User: The target is a KilA-N domain protein from Bacteroides: MAELRILDFNGTQVSFVVGGRTVLVCVSELSKSLTKAQQPSRWLATKQAKELIRQISQMKRIQVESLVNVRHGGVINGTWMYAEVAVAYAKWLSPEIGKNCSEGIKEVIGVKTSK
The starting binder is a nanobody: QVKLEESGGGSVQAGGSLRLSCAASGHTLRIGDMGWFRQVPGKEREGVARIRTSDGSTWYADSVRDRFTISQDNAKNTVYLQMNSLKLEDTAIYYCTLRIRFPFPPPLDVEVWGQGTQVTVSS

In silico complex, binder last:
């Protein structure tokens, strides 16, 4: 059973799903107030993003379809990315957004506990 | 974070009625299966009633069928449990739940739980 977590980064709320060893990030929430050139679809179309996703798929033995999922409508709408892919997209947006995404993933994993 | 908030619990004499409410709030995934579990201390929790919010279909445990009714108000993101003809064995902590399936490969089932509300039935 997975857990839904929502973290706040300076007023921007971002949803994470944590189940087993899987962390998914709703990256369309990261980019909600950003320009159209900064949306996930624009990054995903780049050669650099496609090559990175292929490498992550090979290295982690995770199919590409599990790394990026785009949903329209319903309660789980938006673009969801596996953690490493999400961090790469977030860094492409800016160093600050990249840092926030990385910190969020660490927090929701919770391996250090909430001490 | 998605938060489920139960209300309506309390004490009642056998044969009486109570109505539980569960409101979902926060950055919520608003469509999914909502329902109620209950737990008597020292026992495993058990499902009581569920409603699929998309089509309104319901499920009830045999022990509560025809006495309890689950319903929804999607505009308020709220689910209700009407409990009639209450029995001593209905005494428990009642938990609201929201279950959502993420259809990613592999599919992930996400479940959110409320804090629980005490229902006590006395003779």
């Amino acid at each position: 059973m997975a857990e839904l977590r929502i973290l706040d980064f300076n007023g921007t709320q971002v949803s994470f799903v944590v189940g087993g060893r899987t962390v998914l990030v709703c990256v369309s929430e990261l980019s909600k107030s950003l320009t159209k050139a900064q949306q996930p679809s624009r990054w995903l179309a780049t050669k650099q993003a496609k090559e990175l996703i292929r490498q992550i798929s090979q290295m982690k033995r995770i199919q590409v379809e599990s790394l990026v999922n785009v949903r329209h409508g319903g309660v789980i709408n938006g673009t969801w990315m596996y953690a490493e892919v999400a961090v790469a997209y977030a860094k492409w947006l800016s160093p600050e957004i990249g840092k926030n995404c990385s910190e969020g993933i660490k927090e929701v994993i919770g391996v250090k506990t909430s001490k | 974070q998605v938060k489920l908030e139960e209300s309506g619990g309390g004490s009642v004499q056998a044969g009486g009625s109570l109505r539980l409410s569960c409101a979902a709030s926060g950055h919520t995934l608003r469509i999914g299966d909502m329902g109620w579990f209950r737990q008597v201390p020292g026992k495993e929790r058990e499902g009581v009633a569920r409603i699929r919010t998309s089509d309104g279909s319901t499920w009830y445990a045999d022990s509560v069928r025809d006495r309890f009714t689950i319903s929804q108000d999607n505009a308020k993101n709220t689910v209700y449990l009407q409990m009639n003809s209450l029995k001593l064995e209905d005494t428990a902590i009642y938990y609201c739940t929201l279950r959502i399936r993420f259809p990613f490969p592999p599919p992930l089932d996400v479940e959110v739980w409320g804090q629980g509300t005490q229902v006590t039935v006395s003779s």
Where do they meet?

Model: Numbering each chain sequentially, the binder's CDR3 runs along the target's N-terminal residues Met1 to Leu4 and reaches a hydrophobic patch of Val17, Leu24, Ile76 and Trp80. CDR1 lies near the target's Val75 and Glu29. All structures and outcomes here are computed, not measured.

User: Taking the starting binder as the baseline, consider P106V. Does it raise, lower or preserve predicted binding?

Model: It lowers it. Pro106 in CDR3 only grazes the target's Ser66, yet valine leaves no reliable pose. Proline may matter for shaping the loop.

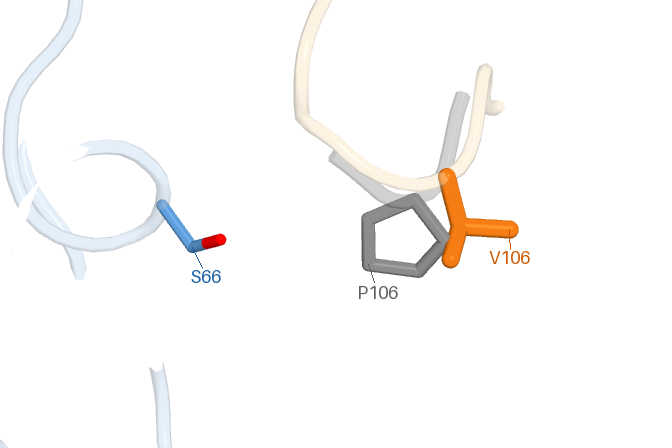
P106V near target Ser66, with the old side chain gray, the new one orange and target residues blue. Each close-up shows one of several predicted models, with close polar atoms joined by dashes; the text goes by what most predictions agree on, which may be fewer bonds.

User: Which is predicted to bind more tightly, V110A or the baseline?

Model: The baseline. Val110 in CDR3 rests against the target's Ala2, Glu3 and Leu4. With alanine the complex is uncertain, perhaps because a methyl group cannot fill that space.

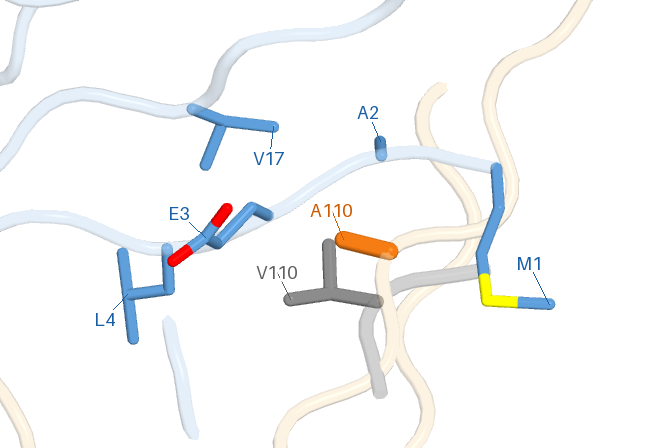
V110A beside target Met1 to Leu4 and Val17.

User: Is modelled complex formation favored or disfavored by L29F?

Model: Neither. Leu29 in CDR1 contacts the target's Leu4 and Ile76, whereas phenylalanine only brushes Val75. Binder Pro103 gains contact with target Arg71, possibly compensating.

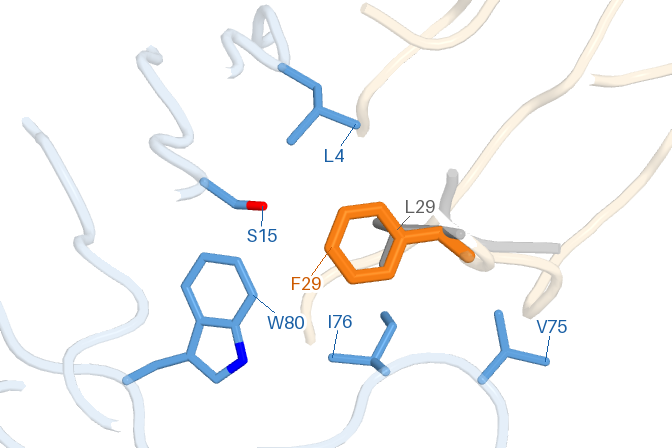
L29F with target Leu4, Val75 and Ile76.

User: What does D109Y do to predicted binding?

Model: It preserves it. Like aspartate, tyrosine at this CDR3 position touches the target's Met1 and pairs backbones with Ala2, so the charge seems dispensable. The pose shifts, adding contacts with target Thr22 and Arg71 but losing hydrogen bonds to Glu29 and Ser66.

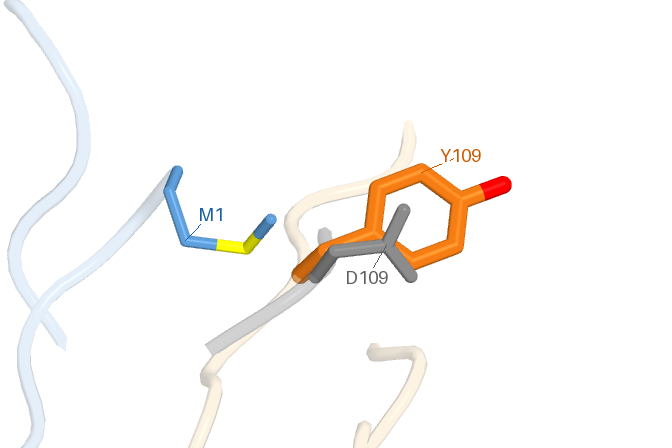
D109Y beside target Met1.

User: How does V110K compare with the baseline?

Model: The baseline is predicted to bind more tightly. Lysine yields no dependable complex, plausibly because a long, charged chain suits valine's place beside target Leu4 poorly.

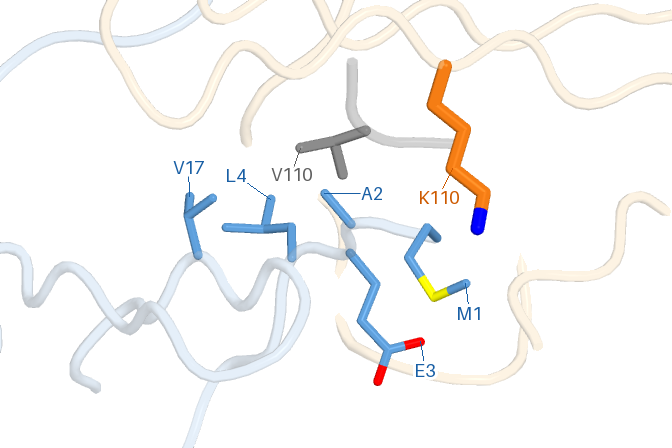
V110K beside target Met1 to Leu4 and Val17.

User: Does I31L favor or disfavor the complex?

Model: Neither, in the prediction. Both side chains skim the target's Val75 from CDR1. The hydrogen bond from binder His27 to target Glu29 disappears at no evident cost.

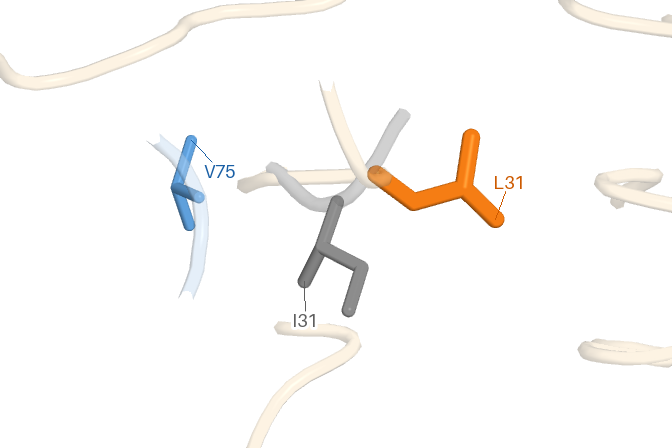
I31L near target Val75.

User: Consider F104N. What happens to predicted binding?

Model: It falls. Phe104 in CDR3 lies against the target's Leu24, Asn69 and Trp80. Small, polar asparagine gives no credible pose, probably because it cannot cover that largely hydrophobic surface.

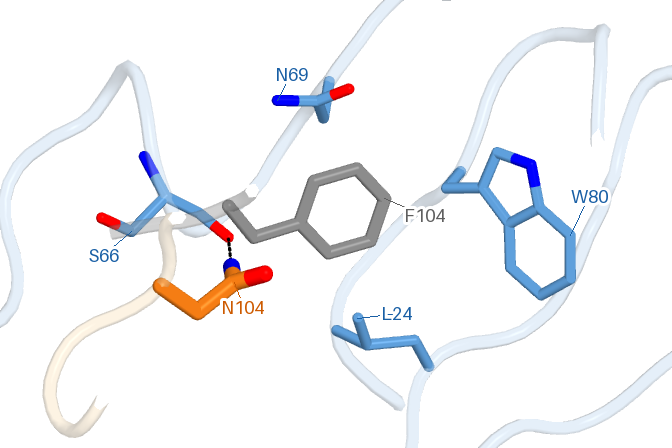
F104N with target Leu24, Asn69 and Trp80.

User: Which is expected to bind better, R30Y or the baseline?

Model: They look equivalent. Arg30 in CDR1 contacts the target's Val75, while tyrosine meets Leu4 and hydrogen-bonds to Ser15. The backbone of binder Pro105 also trades target Ser66 for Tyr82, without net gain.

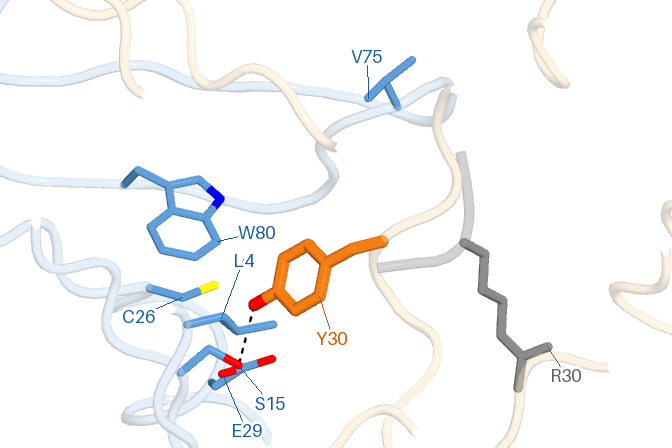
R30Y with target Leu4, Ser15 and Val75, the old binder overlaid on the new pose.

User: Is the modelled complex favored by V110M?

Model: It is disfavored. Valine's fit against target Ala2 to Leu4 gives way to an uncertain pose. Methionine is hydrophobic but longer and unbranched, so shape appears to matter.

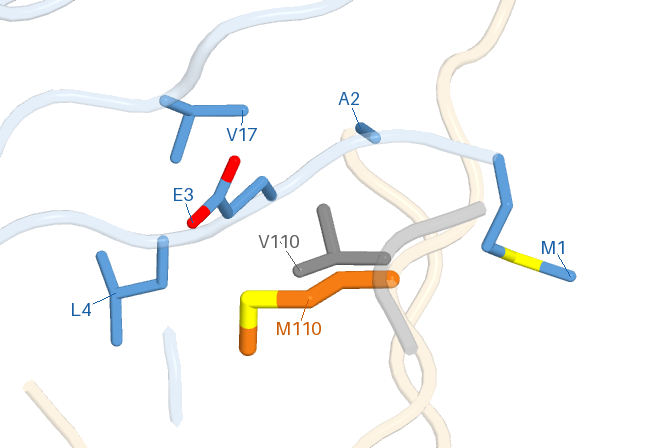
V110M beside target Met1 to Leu4 and Val17.

User: Does P106D raise, lower or preserve predicted binding?

Model: It lowers it. Aspartate, like valine, leaves the binder without a convincing placement. Proline's slight contact with target Ser66 hardly explains this, which again suggests a role in loop shape.

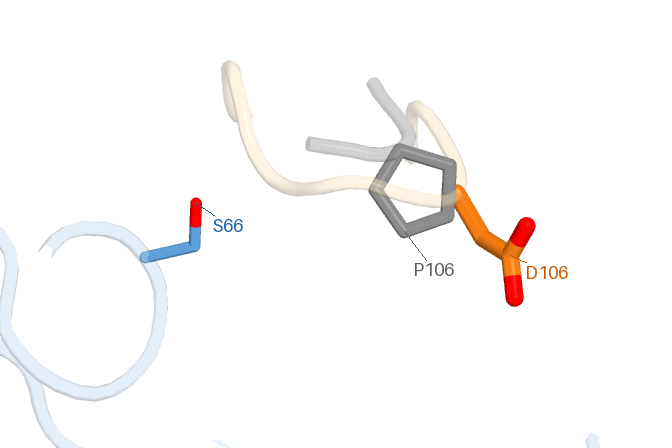
P106D near target Ser66.

User: Compare V110T with the baseline. Which binds more tightly?

Model: The baseline is expected to, as no trustworthy pose emerges. Threonine nearly matches valine's shape but swaps a methyl for a hydroxyl, so the spot by target Leu4 seems to need nonpolar character too.

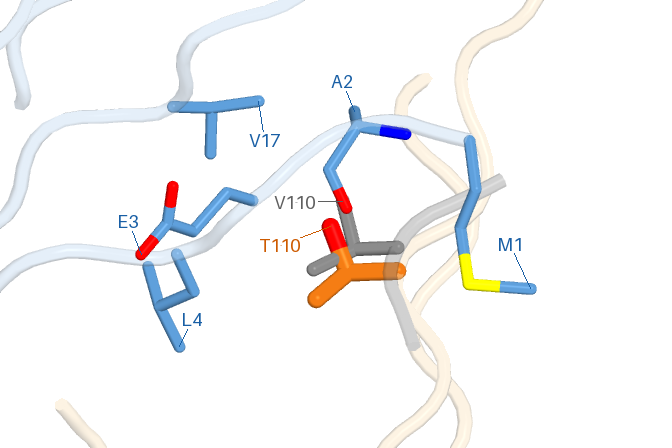
V110T beside target Met1 to Leu4 and Val17.

User: Is complex formation favored or disfavored by R101Y?

Model: The prediction disfavors it. Arg101 in CDR3 has only marginal contact with target Ile76, yet tyrosine leaves the pose unresolved. The contacts do not explain why.

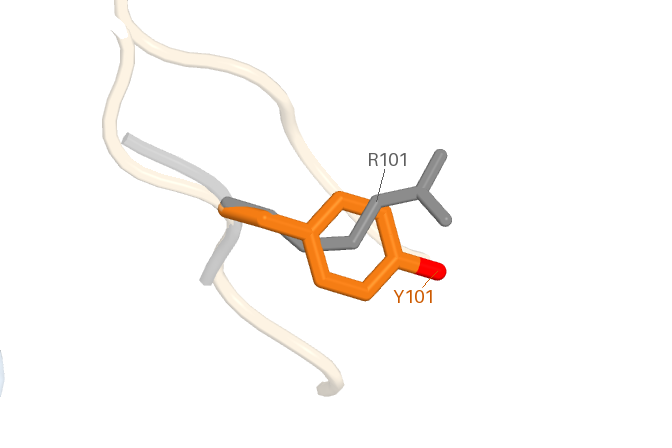
R101Y, with no target residue close enough to be drawn.

User: Consider D109G. How does predicted binding respond?

Model: It drops, and the complex becomes uncertain. Glycine has no side chain to meet target Met1, and its flexibility may loosen the backbone pairing with Ala2.

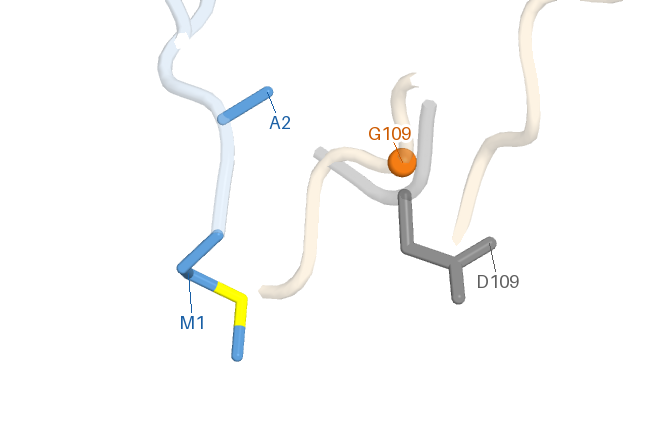
D109G beside target Met1 and Ala2.

User: Which is predicted to bind more tightly, E111R or the baseline?

Model: E111R, by a large margin, and it becomes the baseline. Glu111 in CDR3 contacts only the target's Met1. Arginine keeps that contact and adds backbone hydrogen bonds with Ala2 and Leu4, extending the strand pairing. Removing a negative charge near target Glu3 may help the chains align.

The pose shifts as well. Binder Arg99 reaches target Met1, Pro103 meets Arg71, and Gln1 replaces His27 as the hydrogen-bond partner of target Glu29.

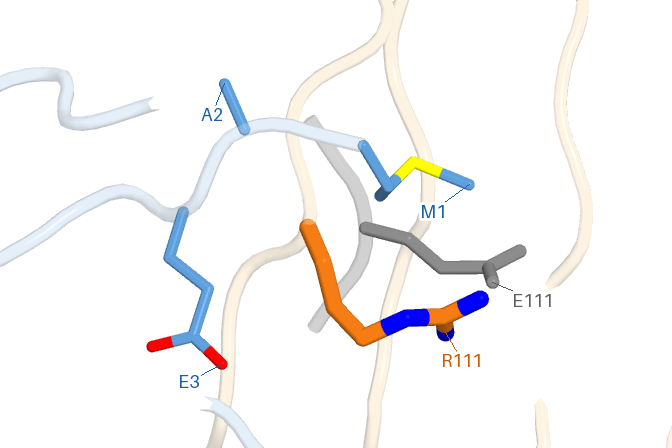
E111R beside target Met1, Ala2 and Glu3.

User: Does F104Y favor or disfavor the modelled complex?

Model: It strongly disfavors it. The ring leaves the target's Leu24 and Trp80, lying instead against Ser66 and Asn69 and hydrogen-bonding to the latter. The hydroxyl apparently suits the hydrophobic patch poorly, and the new bond does not compensate.

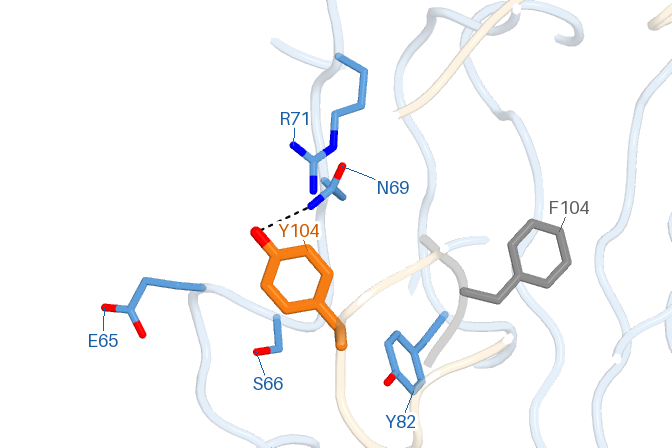
F104Y with target Ser66 and Asn69, the old binder overlaid on the new pose.

User: What does R99Y do to predicted binding?

Model: It preserves it. Tyrosine takes over arginine's contact with target Met1, suggesting that this CDR3 position needs no charge. Binder Asp109 loses touch with Met1 without apparent penalty.

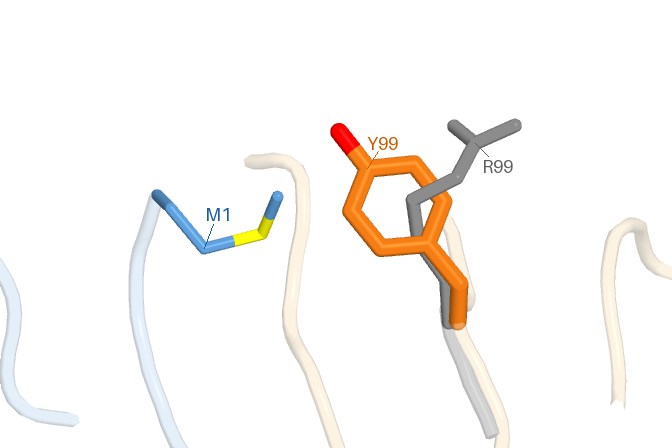
R99Y beside target Met1.

User: How does P105D compare with the baseline?

Model: They look equivalent in the prediction. Aspartate gives up this CDR3 proline's contact with target Glu65 but keeps the hydrogen bond to Ser66, which uses the binder's backbone. Binder Pro103 exchanges packing against target Arg71 for a backbone hydrogen bond.

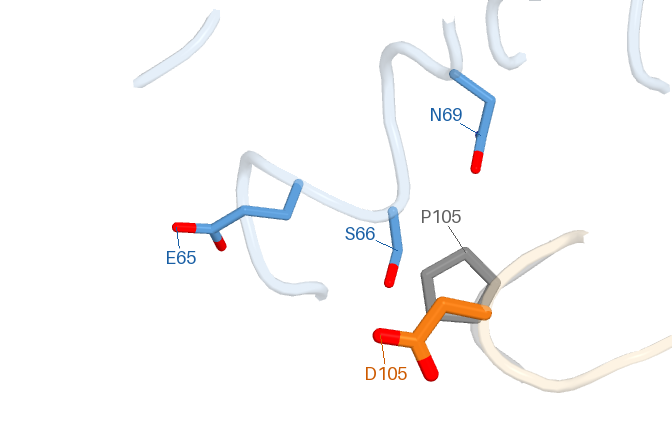
P105D with target Glu65, Ser66 and Asn69.

User: Is predicted complex formation favored by D109S?

Model: It is heavily disfavored. Serine keeps the backbone pairing with target Ala2 but loses Met1. That contact also vanishes harmlessly with R99Y, so it cannot be the whole explanation. With tyrosine tolerated and glycine not, size may matter here.

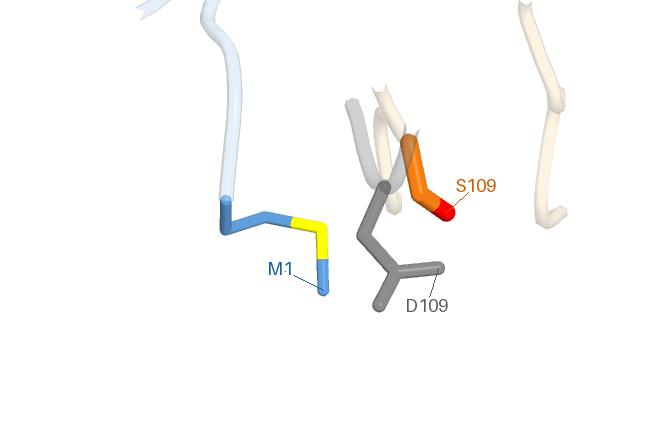
D109S beside target Met1.

User: Consider F102L. Does it raise, lower or preserve predicted binding?

Model: It raises it, and this design becomes the baseline. Phe102 in CDR3 contacts the target's Val17, Ile76 and Trp80, whereas leucine sits against Val75 and Ile76. Binder Phe104 leaves target Asn69 and reaches Val17, while Pro103 gains contact with Ile76 and a backbone hydrogen bond to Arg71. The smaller side chain may make room for Phe104 to settle into the patch.

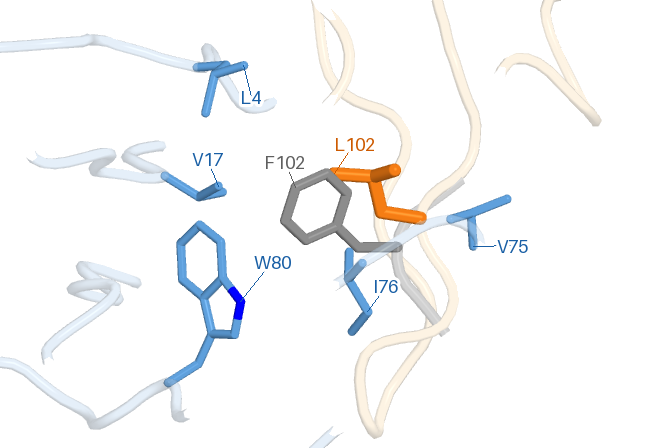
F102L with target Val17, Val75, Ile76 and Trp80.

User: Which design is best overall?

Model: The one carrying E111R and F102L, which has a confidently modelled interface and is predicted to bind far better than the start: QVKLEESGGGSVQAGGSLRLSCAASGHTLRIGDMGWFRQVPGKEREGVARIRTSDGSTWYADSVRDRFTISQDNAKNTVYLQMNSLKLEDTAIYYCTLRIRLPFPPPLDVRVWGQGTQVTVSS

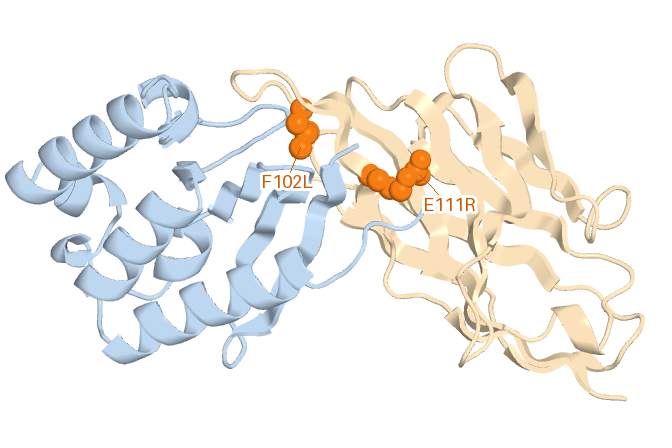
The final complex, with the target pale blue, the binder pale orange and the changed side chains as orange spheres.

User: What does this target want from a binder?

Model: The predictions favor a CDR3 that pairs with the target's N-terminal strand and covers its hydrophobic patch. Along the strand, binder residues 109 and 111 supply backbone hydrogen bonds. Arginine does much better than glutamate at 111, aspartate or tyrosine serves at 109, and 110 wants valine's compact, nonpolar shape.

At the patch, the predictions favor binder Phe104 against target Val17, Leu24, Ile76 and Trp80, with the smaller Leu102 alongside. Arg101 and Pro106 are best kept despite their slight contacts. The substitutions to avoid are polar groups at 104, glycine or serine at 109, and smaller, longer or polar side chains at 110. Positions 29 to 31, 99 and 105 tolerate the changes tried but gain nothing from them.